Researcher: The target is a DUF982 domain-containing protein from Mesorhizobium, and the binder is an antibody Fv.

Target sequence: MPLRWFNPPVYVKTDRPGFRLGISRIDTAAEELLKWSNRGPKWRLAAEACLTAMDGKMPTNDFRVLFEDAAEEEEMLLPD

Starting design: VH: QITLKESGPTLVKPTQTLTLTCTVSGFFSSRASYNWIRQPPGKALEWLGVIIRSTIRLYNAAFMSRLTITKDNSKNQVVLTMNNMDPVDTATYYCARDRRGPLSDPSGYWGQGTLVTVSS VL: DIQMTQSPSSLSASVGDRVTITCKASQDIGKYLAWYQQKPGKAPKLLIYDASNRTTGVPDRFSGSGYGTDFTFTISSLQPEDIATYFCQQEFEVPLTFGQGTKLEIK

The predicted pose of the binder on its target:
């Protein structure tokens, strides 16, 4: 399966204070989603979209929007 | 203060295509998301779909074969197109700003609605 | 799809009465439930979001509670201007779905 990229990165919190993680790949975004615990409606939309976006059936920047919303819902989102 | 107003035909014949325009006045954002919802007379509200920010379209499966939602950020308009109208599609149609938008905006802004009657 | 079963379907009460309306979801929706008020000929107005949070400007007599599948909407002291139909709506997953409504009348 080809790697799918989006721009600009979505920056999220890490377990290390003062550090941020820039997410630009759908597979990396999927890994981060699985770590998060709230799993509300925005998280569910992003999770469902992972396979569709990896298959190229959703534009990567549309996936980025869903992932950014999930990160905000999870209280993990950081400014660009 | 945000105002949403639905406009378009109030009478449509069966099989025709309905086009409704939601014009957003006041504060608006390209990051805002908008729903279309309808209410048949005397019945519960039915969610038709949402356009998330500018491009992501999620539709109710019951309508998705004949439903299109588009957004023009330069005109602050959201457009509903619904093909192959039938008398059972008679309803008041509302546009509403999605409160699940990116900034955790709890606003519940709805348009006043427009009654669309589908009859011969 | 998540079905929202609302009860009662209609209710008559006197000014000053405590009014309770319930909403049951067909599956766990967490806190993601809203309550709307709709007066005749008008668009629905959002009163409560996330099960219990009042929208700005909504009087204190309106409240909501619940989590998961069972939700309650309460008017602590009914006022004449509260004549309306009240709806619950789940916001957990698409398609967004609404209860059938409770028509509230004053005796």
């Amino acid at each position: 399966m080809p790697l799918r990229w989006f721009n600009p990165p979505v920056y999220v919190k890490t377990d290390r204070p003062g550090f941020r993680l820039g997410i630009s790949r759908i597979d990396t975004a999927a890994e981060e989603l699985l770590k998060w615990s709230n799993r509300g409606p925005k998280w569910r939309l992003a999770a469902e979209a992972c396979l569709t976006a990896m298959d190229g059936k959703m534009p990567t920047n549309d996936f980025r929007v869903l992932f950014e919303d999930a990160a905000e819902e999870e209280e993990m989102l950081l400014p660009d | 203060q945000i105002t949403l107003k639905e406009s378009g035909p109030t009478l449509v014949k069966p099989t025709q295509t309905l086009t409704l325009t939601c014009t957003v006045s006041g504060f608006f954002s390209s990051r805002a998301s908008y729903n279309w919802i309808r209410q048949p007379p005397g019945k519960a509200l039915e969610w038709l779909g949402v356009i998330i920010r500018s491009t992501i379209r999620l539709y109710n499966a019951a309508f998705m074969s004949r439903l299109t939602i588009t957004k023009d950020n330069s005109k602050n308009q959201v457009v509903l197109t619904m093909n192959n109208m039938d008398p059972v599609d008679t309803a008041t149609y509302y546009c509403a700003r999605d409160r699940r938008g990116p900034l955790s905006d709890p606003s519940g802004y709805w348009g006043q609605g427009t009654l669309v009657t589908v009859s011969s | 799809d998540i079905q929202m079963t609302q009860s009662p379907s209609s209710l008559s009460a006197s000014v000053g009465d405590r009014v309770t309306i319930t909403c049951k979801a067909s599956q766990d929706i967490g806190k993601y439930l809203a309550w709307y008020q709709q007066k005749p000929g008008k668009a629905p107005k959002l009163l409560i979001y996330d099960a219990s949070n009042r929208t700005t400007g909504v009087p204190d007599r309106f409240s909501g509670s619940g989590y998961g599948t069972d939700f309650t909407f309460t008017i602590s002291s009914l006022q004449p201007e509260d004549i309306a139909t009240y709806f619950c709506q789940q916001e957990f997953e698409v398609p967004l779905t609404f209860g059938q409504g409770t028509k509230l009348e004053i005796k």

Where is the site?

Modeller: It spans a loop and helix around target Gly40 to Leu45, and a helical stretch where Asp62 and Asp69 flank the hydrophobic Val65 and Leu66. Every structure and outcome here is computed rather than measured. Binder residues are marked VH or VL, the rest are the target's, and numbering is sequential along each chain.

Researcher: VH Pro102 grazes Asp69 and Glu72. Is P102S favourable for binding?

Modeller: It is predicted to be neutral, so the starting design remains the incumbent. Serine only brushes Lys42 and Glu72, suggesting that neither side chain contributes much.

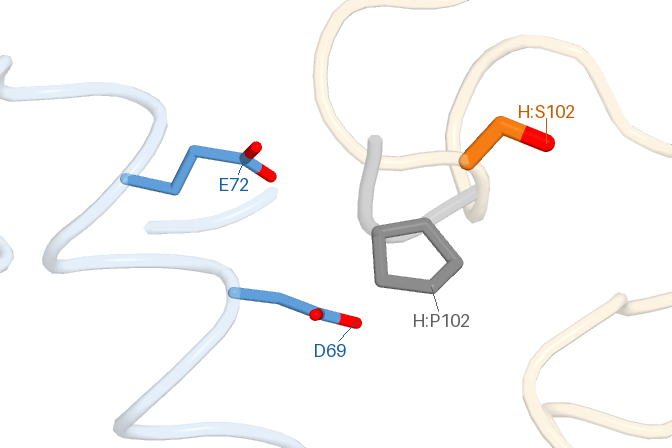
VH P102S near Asp69 and Glu72, with the old side chain gray, the new one orange and target residues blue. Throughout, dashed lines are the polar contacts of just the one model drawn; some don't hold up in repeat predictions, and the text doesn't count them.

Researcher: VH Ser33 has no consistent target contact. Does the antibody bind better with S33D?

Modeller: Yes, predicted binding is better, and this mutant becomes the incumbent. Aspartate makes no consistent contact either, and VH Arg53 loses its salt bridge to Glu68, so the contacts don't explain the gain.

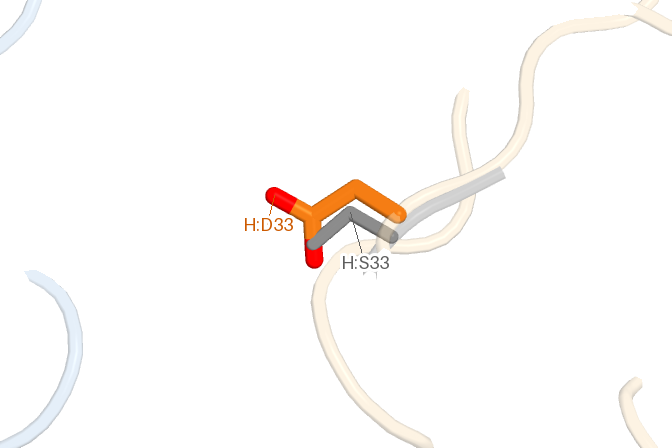
VH S33D, with no target residue close enough to draw.

Researcher: VH Ile56 rests against Asp62, Val65 and Leu66, and VL Tyr32 against Gly40 and Pro41. Is VH I56R with VL Y32H a gain, a loss or neutral?

Modeller: A large predicted loss, with no reliable placement on the target. Putting a charge against hydrophobic residues may be costly, but either mutation could be responsible.

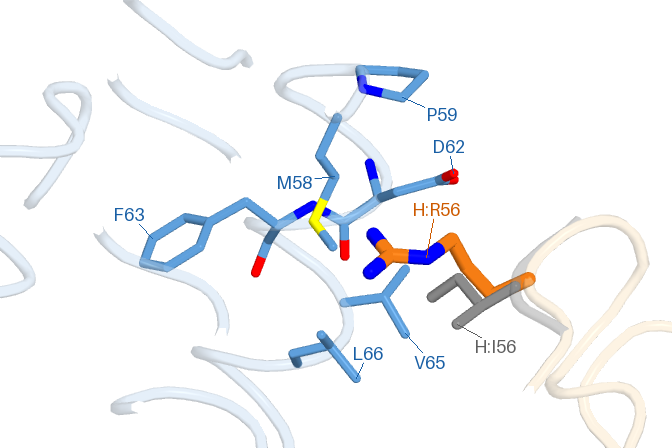
VH I56R laid onto the earlier pose, near Asp62, Val65 and Leu66.

Researcher: VL Phe92 lies against Arg44. Should I worry that F92W might wreck binding?

Modeller: No, it is expected to leave binding alone, and the incumbent stays. Tryptophan also covers Gly40 and Pro41, but VH Asp33 now sits near the like-charged Asp69, possibly offsetting that.

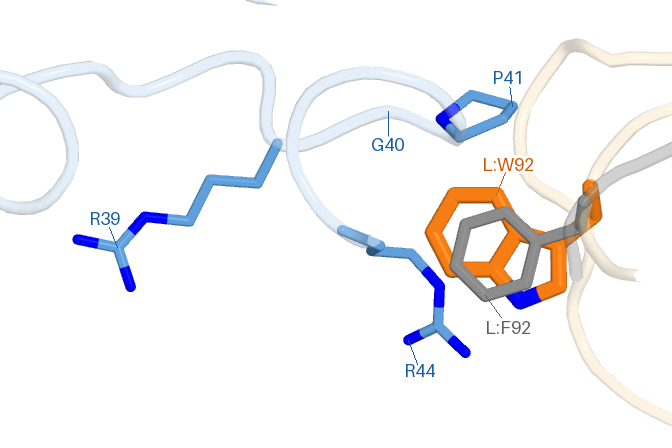
VL F92W beside Arg39, Gly40, Pro41 and Arg44.

Researcher: VL Glu91 just reaches Pro41. What does E91L do to binding?

Modeller: Nothing notable in the prediction, so it isn't kept. Leucine touches Pro41 just as lightly, and VH Asp33 again approaches Asp69. The position seems peripheral.

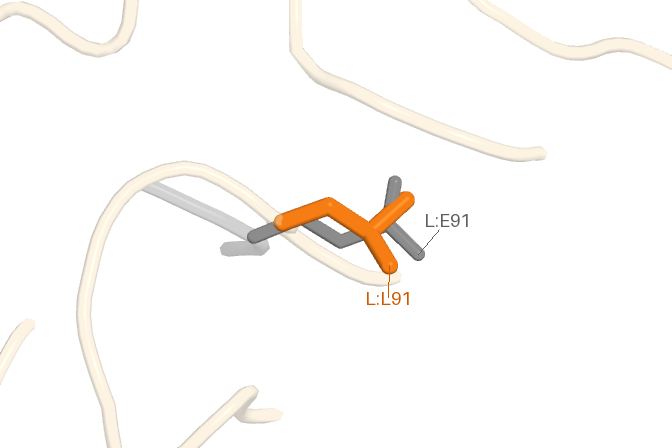
VL E91L, with no target residue within drawing range.

Researcher: VH Leu103 makes no lasting contact, while VL Phe92 meets Arg44. Is VH L103R with VL F92L favourable?

Modeller: Yes, it is predicted to be favourable, and both join the incumbent. The arginine grazes Glu72, perhaps adding charge attraction, while the leucine fits against Gly40, Pro41 and Arg44. Tryptophan reaches those same residues without a gain, and neither mutation can be credited alone.

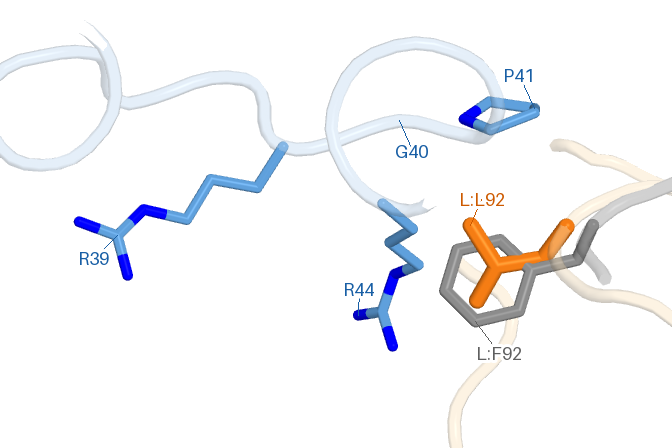
VL F92L beside Arg39, Gly40, Pro41 and Arg44.

Researcher: VH Arg53 leans on Val65 and forms a salt bridge with Asp69, and VH Gly101 skims Lys42. Is binding better with R53L plus G101W?

Modeller: No, it is predicted to be far worse. The pose shifts, putting leucine on Asp62, Val65 and Leu66, and tryptophan on Glu72 and Leu77. VH Arg31 and VH Ser54 gain contacts, but VH Ile56 leaves Asp62 and Val65, and VH Leu58 leaves Leu45. The new contacts apparently cannot replace the original packing and salt bridge.

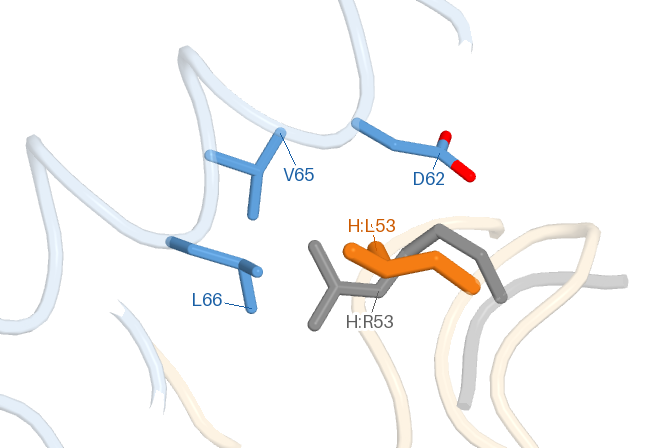
VH R53L near Asp62, Val65 and Leu66, with the old binder laid onto the new pose.

Researcher: VH Ile56 sits on Asp62, Val65 and Leu66. Would you label I56V a gain, a loss or neutral?

Modeller: A predicted loss. Valine keeps the same partners but, being one carbon smaller, probably fills the space less well. VL Glu93 also comes near the like-charged Glu48.

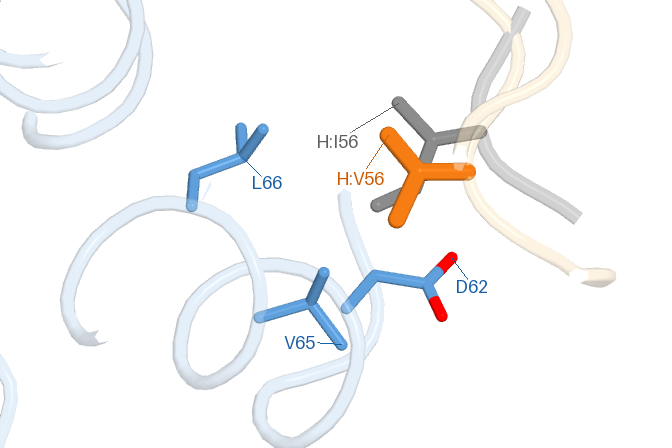
VH I56V beside Asp62, Val65 and Leu66.

Researcher: VH Ile52 lightly touches Leu45, Val65 and Leu66, and VH Leu58 presses on Leu45. Should I worry about I52A plus L58K?

Modeller: Yes, binding is predicted to worsen sharply, and no dependable pose emerges. Shrinking one side chain and charging the other plausibly disrupts the hydrophobic patch, though this mutant cannot separate their effects.

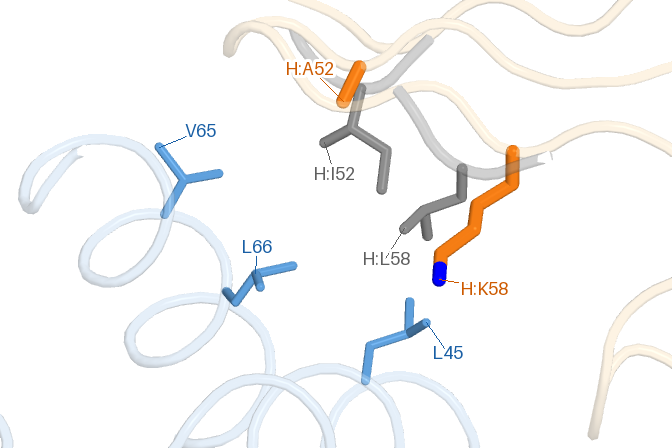
VH I52A and VH L58K near Leu45, Val65 and Leu66.

Researcher: VH Thr55 hydrogen-bonds to Asp62. What does T55G do?

Modeller: It greatly weakens predicted binding and leaves the pose uncertain. Glycine has no hydroxyl to offer the carboxylate, and its flexibility may also loosen this loop, CDR-H2.

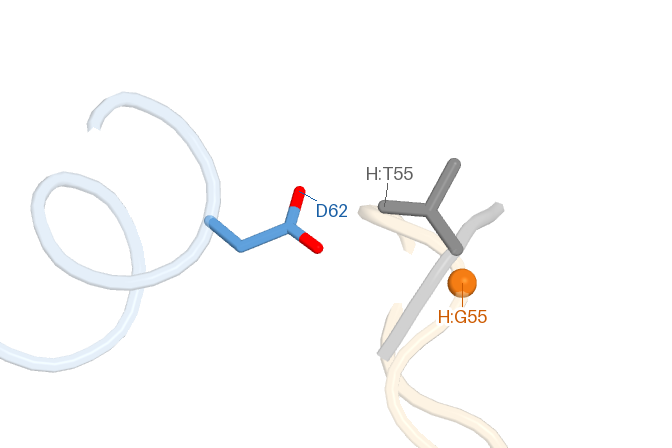
VH T55G beside Asp62.

Researcher: Back to VH Ile52, with its light contacts to Leu45, Val65 and Leu66. Is I52T alone favourable?

Modeller: No, it is predicted to be strongly unfavourable, with no convincing pose. Such slight contacts hardly explain that. Isoleucine may support the loop or shield the hydrophobic patch in a way smaller side chains cannot.

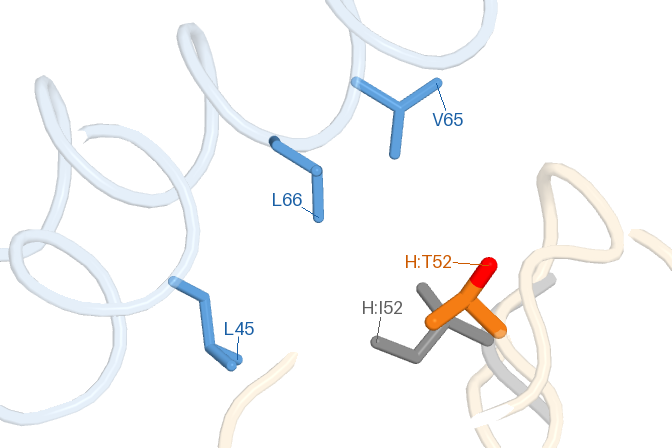
VH I52T near Leu45, Val65 and Leu66.

Researcher: VH Arg100 has a backbone hydrogen bond with Lys42, despite their like charges, and VH Gly101 brushes that lysine. Is binding better with R100E plus G101R?

Modeller: No, modelled binding is worse. The new arginine forms salt bridges with Asp69 and Glu72, but the glutamate holds no steady contact. Losing the Lys42 bond may outweigh the added bridges.

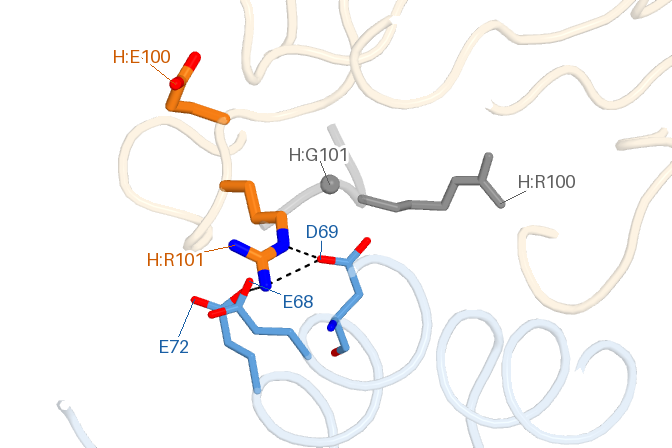
VH R100E and VH G101R near Glu68, Asp69 and Glu72, with the old binder laid onto the new pose.

Researcher: VH Arg53 contacts Val65 and pairs with Asp69. Is R53Y a gain, a loss or neutral?

Modeller: A large predicted loss. The antibody shifts, with tyrosine against Asn61, Asp62 and Val65. New salt bridges, VH Arg31 to Glu68 and VH Asp33 to Lys42, seem unable to replace the one to Asp69.

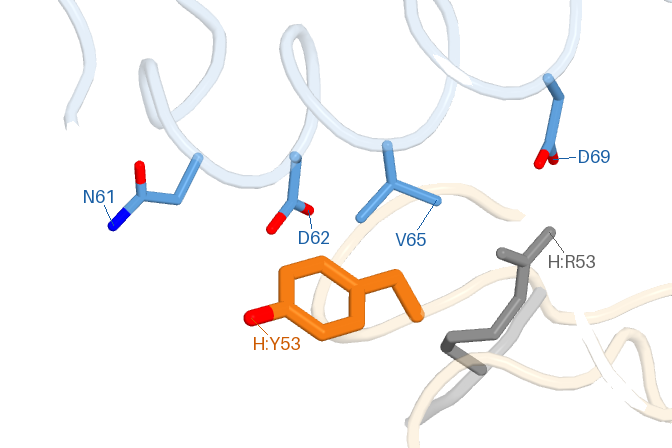
VH R53Y near Asn61, Asp62, Val65 and Asp69.

Researcher: Should I worry about VH R53P, replacing that same partner of Val65 and Asp69?

Modeller: Yes, binding is expected to be far worse. Proline scarcely reaches Val65, VH Ile56 comes off that valine, and VL Tyr32 loses a hydrogen bond to Asn38. VH Asp33 pairs with Lys42 and CDR-H2 gains hydrogen bonds to Asp62, but every replacement here drops the Asp69 bridge, a likely common cause.

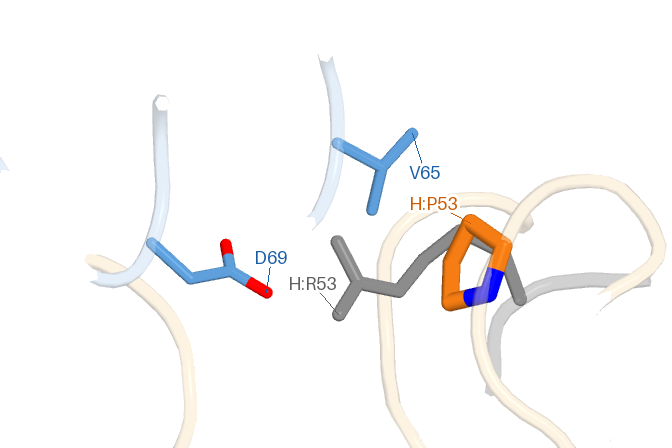
VH R53P near Val65 and Asp69.

Researcher: VL Leu96 has no regular contact with the target. What does L96Y do?

Modeller: It strengthens predicted binding and is kept. Tyrosine just reaches Leu45 and may fill spare room, though so light a touch is a thin explanation. The gain comes despite VL Glu93 nearing Glu48.

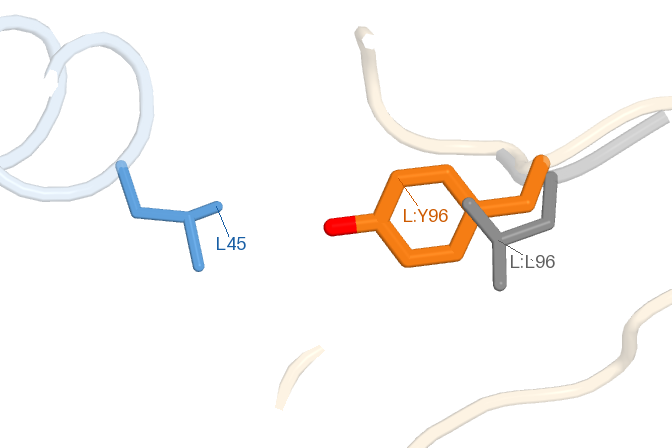
VL L96Y beside Leu45.

Researcher: Which design is best overall?

Modeller: The one carrying VH S33D, VH L103R, VL F92L and VL L96Y. It is predicted to bind far better than the start, with a confidently modelled interface.

Final design: VH: QITLKESGPTLVKPTQTLTLTCTVSGFFSSRADYNWIRQPPGKALEWLGVIIRSTIRLYNAAFMSRLTITKDNSKNQVVLTMNNMDPVDTATYYCARDRRGPRSDPSGYWGQGTLVTVSS VL: DIQMTQSPSSLSASVGDRVTITCKASQDIGKYLAWYQQKPGKAPKLLIYDASNRTTGVPDRFSGSGYGTDFTFTISSLQPEDIATYFCQQELEVPYTFGQGTKLEIK

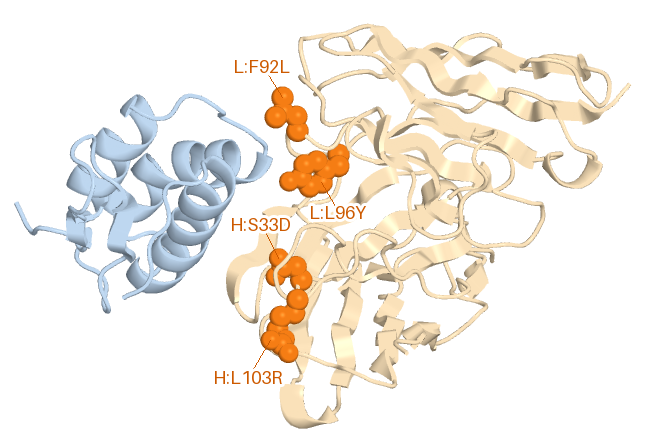
The final complex, with the target pale blue, the binder pale orange and the changed side chains as orange spheres.

Researcher: What does this target want from a binder?

Modeller: The predictions favour a CDR-H2 that matches hydrophobic residues flanked by acids. That means VH Arg53 pairing with Asp69, the VH Thr55 hydroxyl bonding to Asp62, and large aliphatic side chains at VH 52, 56 and 58 facing Leu45, Val65 and Leu66. Across the site, they favour keeping VH Arg100 bonded to Lys42, VL Tyr32 against Asn38, Gly40 and Pro41, a hydrophobic residue at VL 92, and VL Glu93 paired with Arg44.

The predicted gains lie around that core: VH Asp33, VL Tyr96, and VH Arg103 together with VL Leu92. Avoid replacing VH Arg53 or VH Thr55, shrinking the CDR-H2 isoleucines and, on the evidence of paired mutations only, putting charge into the hydrophobic patch. Extra contacts elsewhere do not make up for a disturbed core in these models.